Binder mutations against an antirepressor domain protein

The target is the antirepressor protein C-terminal domain-containing protein from Pseudomonadaceae.

Target sequence: MTHEYDLATTAKLLGTGLKRLTADLKARKILDQHCLPYNTSDVDAGRLRVKLKHHNGNPLINNGHGQTYGKTYVTQKGLRWLADLMGVEIEEAA

Starting minibinder sequence: SISIDQFIMEFMFYIAADGLGEEALEFARKLKEVMEKTGSMDILKDMSADKIIKFAKKHGVTITEDQAKSILEIMIQNAPDYVPLNN

Modelled complex:
Amino acid sequence: MTHEYDLATTAKLLGTGLKRLTADLKARKILDQHCLPYNTSDVDAGRLRVKLKHHNGNPLINNGHGQTYGKTYVTQKGLRWLADLMGVEIEEAA
Amino acid sequence: SISIDQFIMEFMFYIAADGLGEEALEFARKLKEVMEKTGSMDILKDMSADKIIKFAKKHGVTITEDQAKSILEIMIQNAPDYVPLNN
């Protein structure tokens, strides 16, 4: 079974705050300014995953055309990687 | 930068898509009202999970700390120029 954690949950599991985690990952060039993976390497390695969210056209957005948005999740592999990177022992779902 | 209308639409979309619950949707509606009335995104300045809970409570909405943190994540993602990163 594979667990994937949003950034808020990841921060909780690492014993840190959401703002602190996101700022740190941006400084390390793991995330970009919109909290998406900075490049493809961590996604290809299975540490991060981007889940696509889609909405039907809203007249107030993109002239009514549908849009696809991404949201970053941290995999179990990613969580262990971040814990090692930050020197933190973690409790994770099995 | 992102307009108020675009932020509100994306914010409410992520709230619904992430399944944060009816309380989070009601919070989003109240936030939308404030931003539309003021014409400003200044309410996002100094946001934190605690302030989100207090804002919700002021408007008769009880949300959990976990819900508030998820809401904050969406704010950070979609309005990074307005939500300061303290620490």
């Amino acid at each position: 079974m594979t667990h994937e954690y949003d950034l808020a949950t990841t921060a909780k599991l690492l014993g840190t705050g959401l703002k602190r985690l996101t700022a740190d990952l941006k400084a390390r060039k793991i995330l970009d300014q919109h909290c998406l993976p900075y490049n493809t390497s961590d996604v290809d390695a299975g540490r991060l995953r981007v889940k696509l969210k889609h909405h039907n056209g809203n007249p107030l957005i993109n002239n009514g055309h549908g849009q696809t948005y991404g949201k970053t999740y941290v995999t179990q592999k990613g969580l262990r990687w971040l814990a090692d990177l930050m020197g933190v022992e973690i409790e994770e779902a099995a | 930068s992102i307009s108020i209308d675009q932020f509100i639409m994306e914010f409410m979309f992520y709230i619904a898509a992430d399944g944060l619950g009816e309380e989070a949707l009601e919070f989003a509606r109240k936030l939308k009202e404030v931003m539309e009335k003021t014409g400003s995104m200044d309410i996002l300045k100094d946001m934190s999970a605690d302030k989100i809970i207090k804002f919700a409570k002021k408007h008769g909405v009880t949300i959990t700390e976990d819900q508030a943190k998820s809401i904050l994540e969406i704010m950070i993602q979609n309005a990074p120029d307005y939500v300061p990163l303290n620490n």

All structures and binding effects described here are computed predictions, and none has been measured.

The first mutant carries M9->N in helix 1 of the binder. Provided this mutation is present, the binder's hold on the target is predicted to loosen. M9 rests against target N58, whereas the mutant cannot be placed on the target with confidence. Asparagine is shorter and more polar, so it may fail to supply the same packing surface. The parent sequence, meaning the best design so far, remains the starting one.

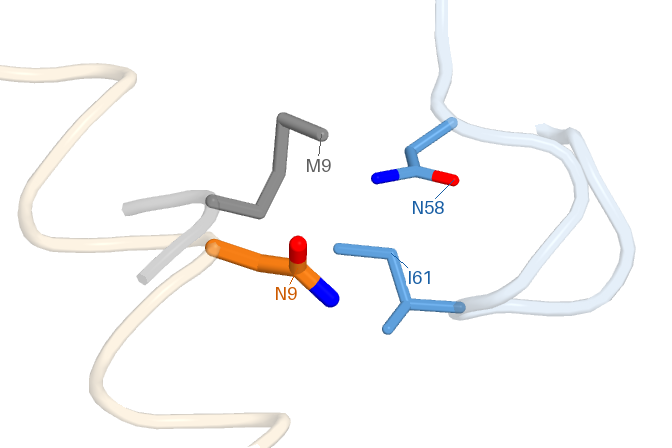
M9->N near target N58 and I61, with the old side chain in gray, the new one in orange and target residues in blue. Here and below, any dashes link polar atoms that lie close in one sampled model; the text follows the consensus of the predictions, so the two can differ.

Modelling M9->Y suggests poorer binding to the target. Again no reliable bound arrangement emerges, so the fate of the contact with target N58 is unknown. With both a small amide and a large ring falling short, the site may prefer the flexible, nonpolar chain of methionine. M9 stays.

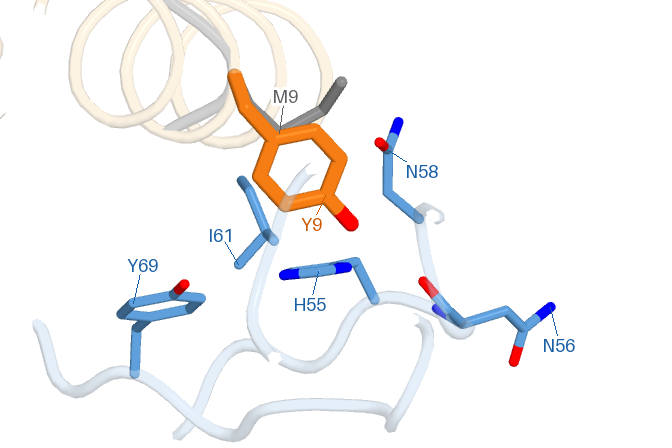
M9->Y laid onto the parent's pose, with target H55, N56, N58, I61 and Y69.

If E10->D is applied to helix 1, binding is expected to go up. E10 lies against target Y69, and D10 keeps that contact while adding a hydrogen bond to the same residue. Aspartate has the same charge but one less methylene group, which probably places its carboxylate at a better distance for bonding. This mutant becomes the parent sequence.

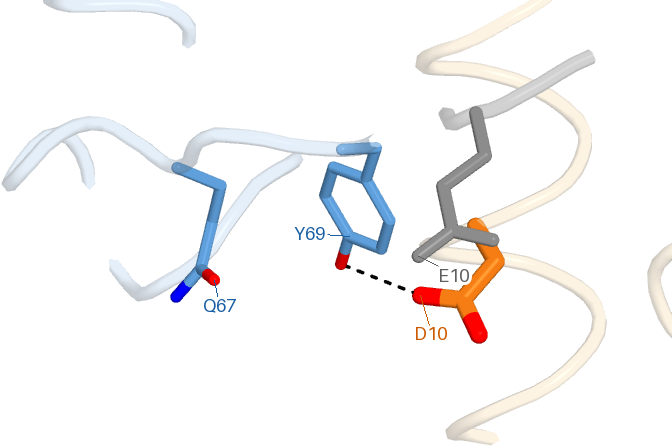
E10->D with target Q67 and Y69.

For this binder, N78->I in helix 5 greatly helps predicted binding. N78 has no lasting contact with the target, and I78 only grazes target H34, too little to explain the gain. Other contacts shift, however. In the binder's C-terminal loop, P84 gains a backbone hydrogen bond to target K19 and L85 settles against target K19 and T22, while binder I76 loses its contact with that lysine. Isoleucine may act indirectly, by helping to position the loop. The mutation joins D10 in the parent sequence.

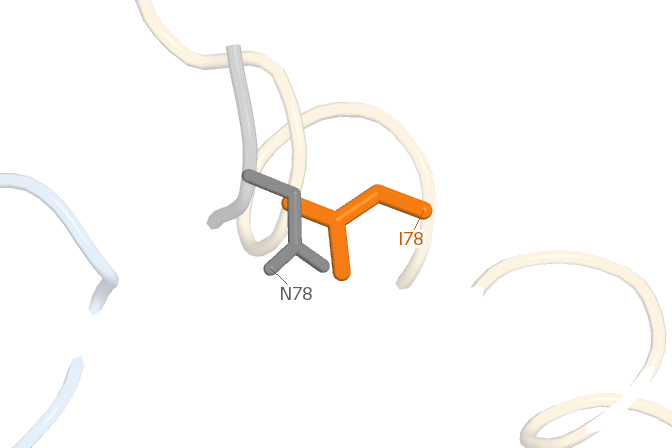
N78->I, with no target residue close enough to be drawn.

The prediction for D10->I is that it makes the binder bind far worse. In the current parent, D10 only brushes target Q67 and Y69, yet the mutant yields no trustworthy complex. Such light contacts do not account for so large a loss, although a branched, nonpolar side chain could not form the hydrogen bond seen earlier. D10 is kept.

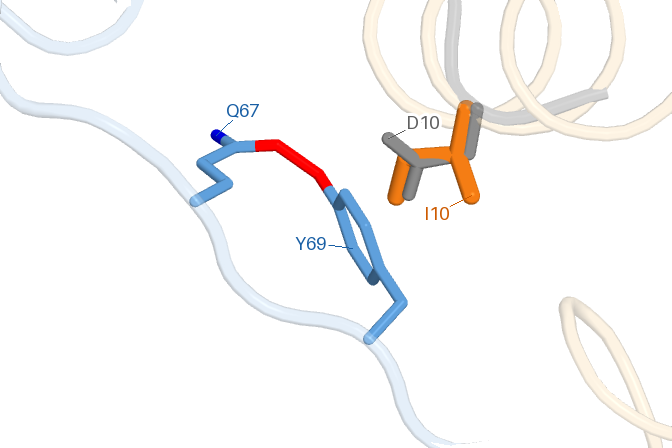
D10->I laid onto the parent's pose, with target Q67 and Y69.

Against the target, the Y14->W mutant is predicted to perform far worse than the parent sequence. Y14, in helix 1, packs against target Y69 and forms a hydrogen bond to the backbone of target G70. The mutant's placement is uncertain, but tryptophan is bulkier and lacks the hydroxyl, so it plausibly cannot make both interactions in the same space. Y14 is retained.

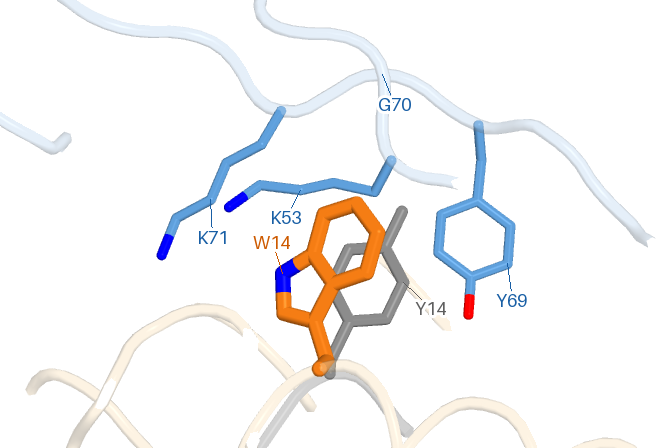
Y14->W with target K53, Y69, G70 and K71.

With F13->G present in helix 1, the binder's modelled hold loosens sharply. The parent's F13 ring sits against target H55 and Y69, and the mutant finds no dependable way to dock. Glycine removes the whole side chain and also tends to destabilize helices, so either effect could contribute. The parent sequence is unchanged.

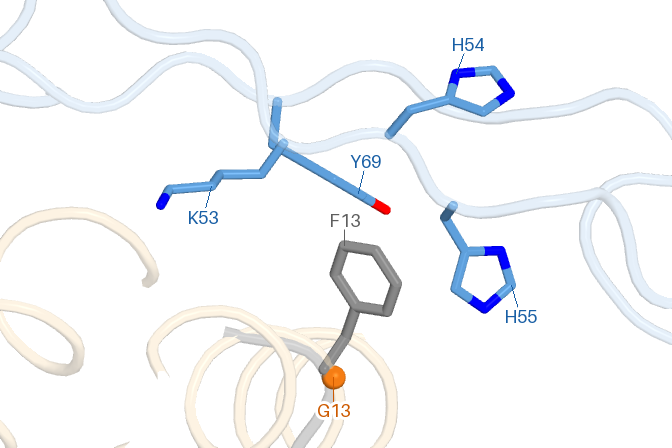
F13->G laid onto the parent's pose, with target K53, H54, H55 and Y69.

Evaluating F13->V suggests much poorer predicted binding, and the mutant's position on the target is unresolved. Valine is hydrophobic, but it is short and has no flat face to offer the rings of target H55 and Y69. Hydrophobicity alone therefore seems insufficient here, and the mutation is dropped.

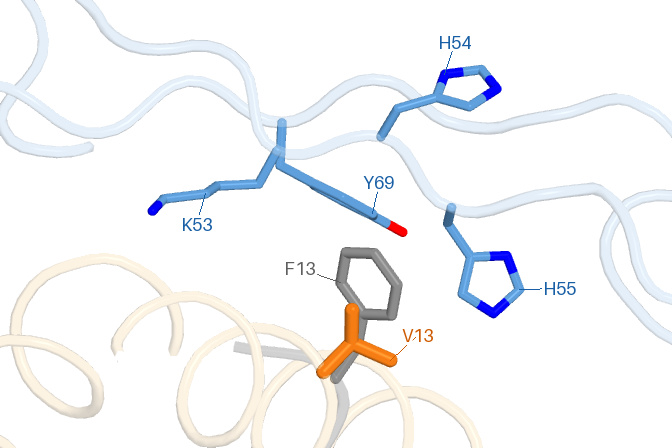
F13->V laid onto the parent's pose, with target K53, H54, H55 and Y69.

If F13->Y is applied, computed binding goes down steeply. Tyrosine keeps the ring that meets target H55 and Y69 and adds only a hydroxyl, yet no convincing complex results. There may be no room for that group, or it may be buried without a hydrogen-bond partner. Even a conservative substitution can be costly, and F13 stays.

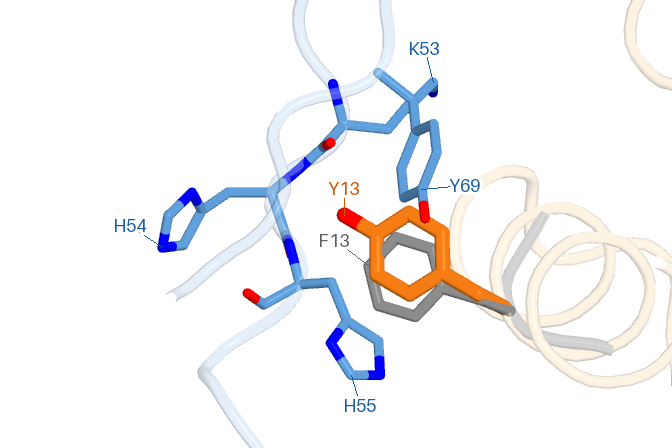
F13->Y laid onto the parent's pose, with target K53, H54, H55 and Y69.

For this binder, A17->L strongly hinders predicted binding. A17 lies one helical turn beyond F13, with its methyl group against target K53. The mutant gives no reliable contacts to compare, but a reasonable inference is that helix 1 approaches the target too closely here to accommodate leucine. The parent sequence keeps alanine.

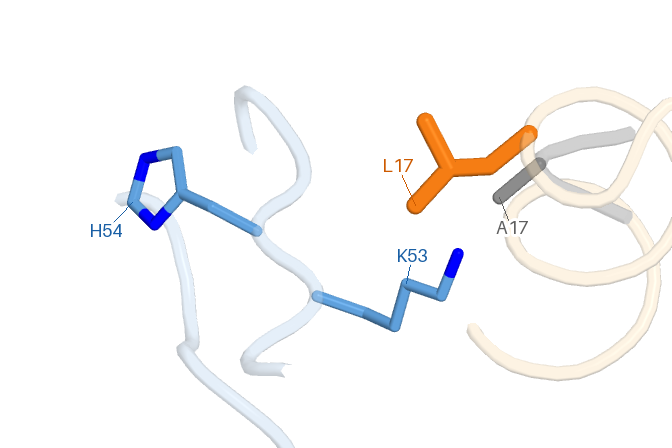
A17->L with target K53 and H54.

The reversion D10->E is predicted to make the binder bind far worse. Where D10 lightly touches target Q67 and Y69, E10 packs against Y69 as it did at the start, so the contacts alone do not explain the drop. The direction agrees with the earlier comparison of these two acids: the shorter one is favored both with and without binder I78. D10 remains.

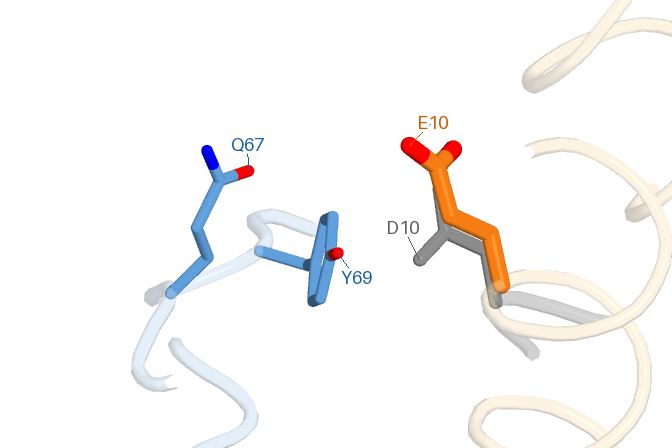
D10->E with target Q67 and Y69.

In the predictions, the Q6->Y mutant performs far worse against the target than the parent sequence. Q6, early in helix 1, makes no persistent target contact, and the mutant cannot be positioned reliably, which leaves the cause unclear. A large ring might crowd the nearby interface or disturb the binder itself. A position without contacts is not necessarily free to vary, and Q6 is kept.

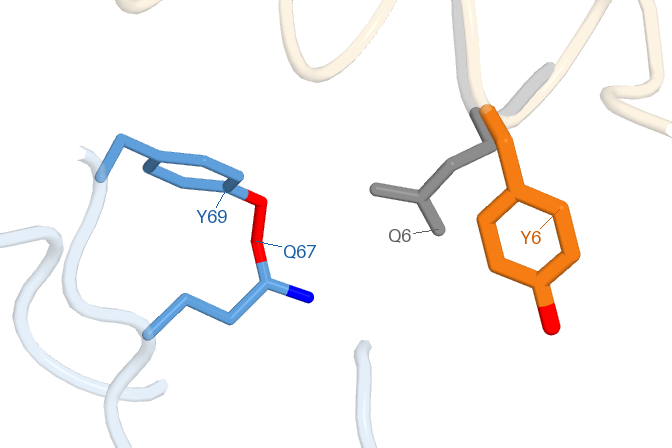
Q6->Y laid onto the parent's pose, with target Q67 and Y69.

Provided K69->D is present in helix 5, the binder's hold is expected to tighten. Binder K69 only skims target A8 and L18, whereas D69 forms a salt bridge with target K12. Reversing the charge likely helps by giving that lysine an acidic partner in place of another positive group. This mutant becomes the parent sequence, now carrying D10, D69 and I78.

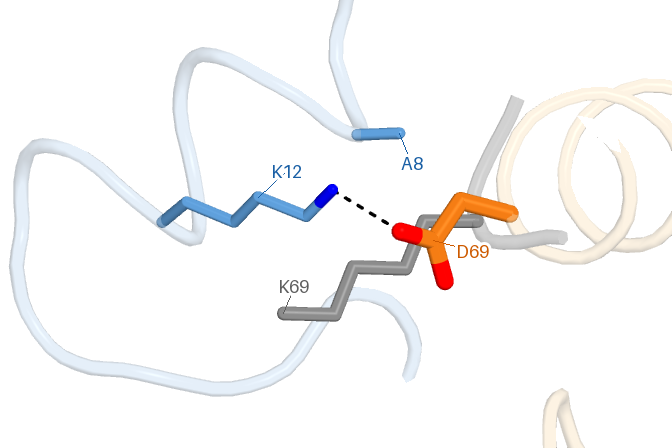
K69->D with target A8 and K12.

Modelling F13->A suggests much poorer binding. In this parent, F13 nestles against target K53, H54, H55 and Y69, of which alanine reaches only H55. Helix 1 appears to resettle, as binder M12, A16 and A17 pick up contacts with target I61, H55 and H54, respectively. Meanwhile, the hydrogen bonds from binder D10 to target Y69 and from binder Y14 to the target G70 backbone disappear, as does the salt bridge between binder D66 and target K12. The phenyl ring may thus hold the binder in the position those polar interactions need. The mutation is not carried forward.

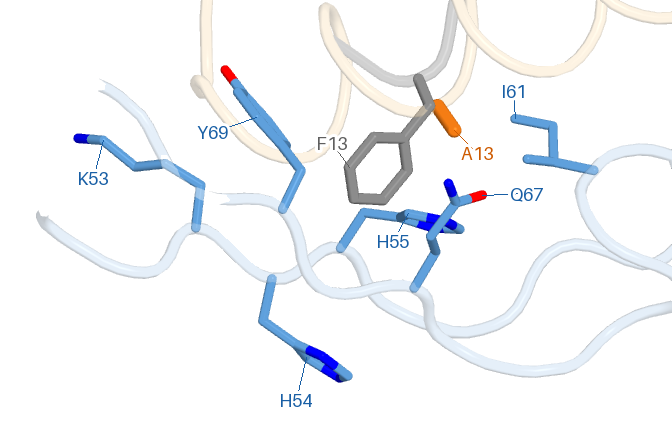
F13->A with target K53, H54, H55, I61, Q67 and Y69.

If L72->E is applied to helix 5, predicted binding falls a long way. L72 lies across target L18 and K19, while E72 keeps only L18 and forms no salt bridge with the lysine. Binder I76 and V83 now touch target K19, but binder P84 loses its hydrogen bond to it. The pairings of binder D66 with target K12 and binder L85 with target T22 also go. Lysine has a long nonpolar stem, and this position seems better suited to packing against it than to matching its charge. L72 stays.

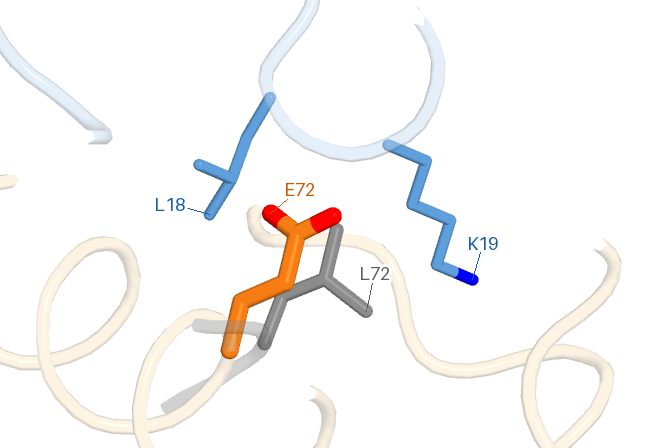
L72->E with target L18 and K19.

For this binder, N87->L at the C-terminus hinders computed binding. N87 forms a hydrogen bond to target K19, which a leucine side chain cannot do, and L87 makes only glancing contact with target R20. Farther away, binder F13 loses its packing against target K53 and H54. The polar terminal residue probably helps tether the loop, and it is retained.

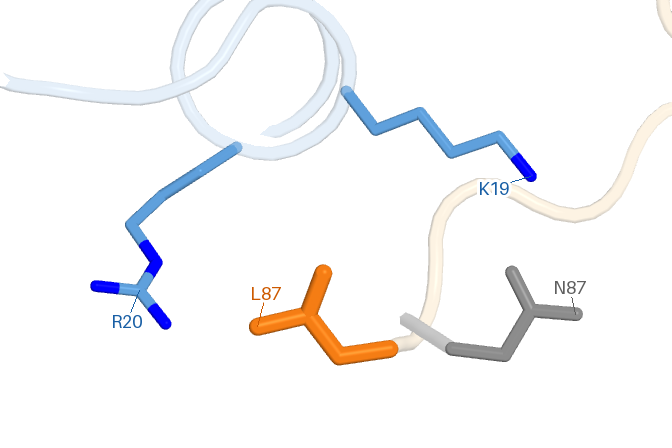
N87->L with target K19 and R20.

The prediction for L72->V is that it makes the binder bind far worse. Like glutamate, valine keeps the contact with target L18 and loses the one with target K19. Because a charged and a nonpolar replacement share this loss, leucine's reach and shape probably matter beyond its hydrophobicity. The parent sequence keeps L72.

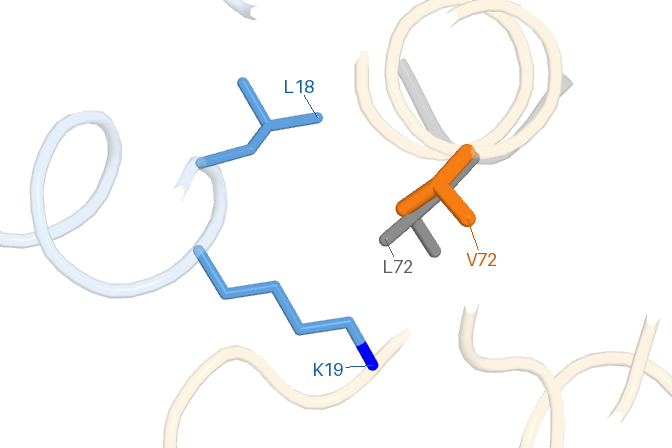
L72->V with target L18 and K19.

Against the target, the D69->E mutant is predicted to perform about on par with the parent sequence. The salt bridge from binder D69 to target K12 gives way to faint contacts with target A8, K12 and L18. Since both acids do similarly and lysine did less well, negative charge in this area may count for more than one precise salt bridge. With no clear gain, D69 stays.

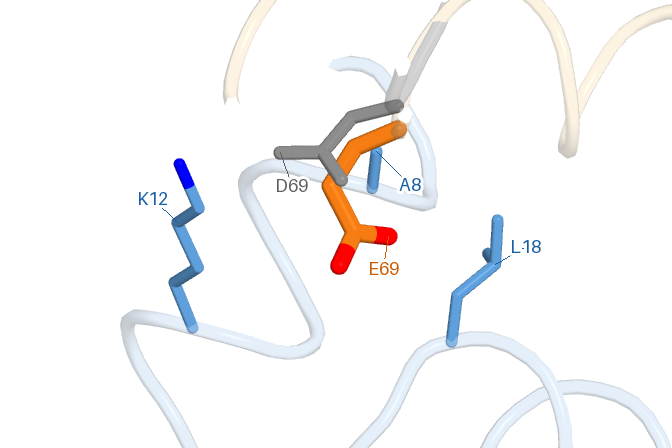
D69->E with target A8, K12 and L18.

The best design overall is E10->D/K69->D/N78->I. It is predicted to bind far better than the starting sequence, and its interface is modelled with confidence.

Final sequence: SISIDQFIMDFMFYIAADGLGEEALEFARKLKEVMEKTGSMDILKDMSADKIIKFAKKHGVTITEDQADSILEIMIQIAPDYVPLNN

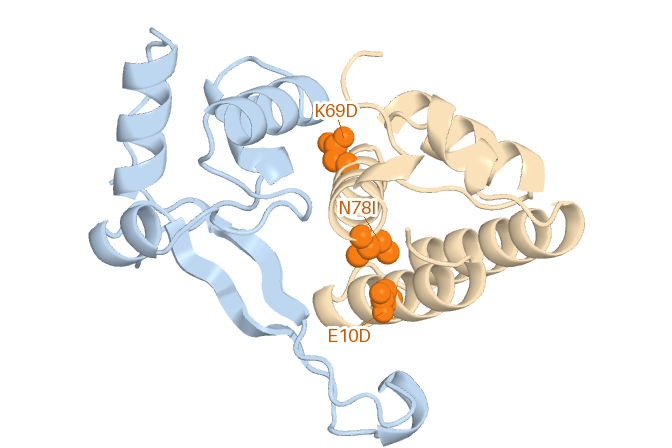
The whole final complex, with the target in pale blue, the binder in pale orange and the side chains that differ from the start as orange spheres.

The predictions favor a binder that engages this target through helix 1, helix 5 and the C-terminal loop. On helix 1, they favor phenylalanine at position 13 against target K53, H54, H55 and Y69, and tyrosine at 14 bonding to the target G70 backbone. Around these rings they prefer a short acid at 10 beside target Y69, a small residue at 17 and methionine at 9. Binder D18 pairs with target K53 and K71, although its contribution is untested.

On helix 5, the predictions favor an acid at position 69 near target K12 and leucine at 72 spanning target L18 and K19. Isoleucine at 78 gives the largest predicted gain despite hardly meeting the target, perhaps by helping binder P84 and L85 settle around target K19. At 87, a side chain able to hydrogen-bond to that same lysine is preferred.

The changes to avoid, on this computed evidence, are shrinking F13 or adding a hydroxyl to it, adding bulk at binder positions 6, 14 or 17, and exchanging M9 for asparagine or tyrosine. The same goes for lengthening D10, making position 10 or 87 nonpolar, and giving position 72 a shorter or acidic side chain.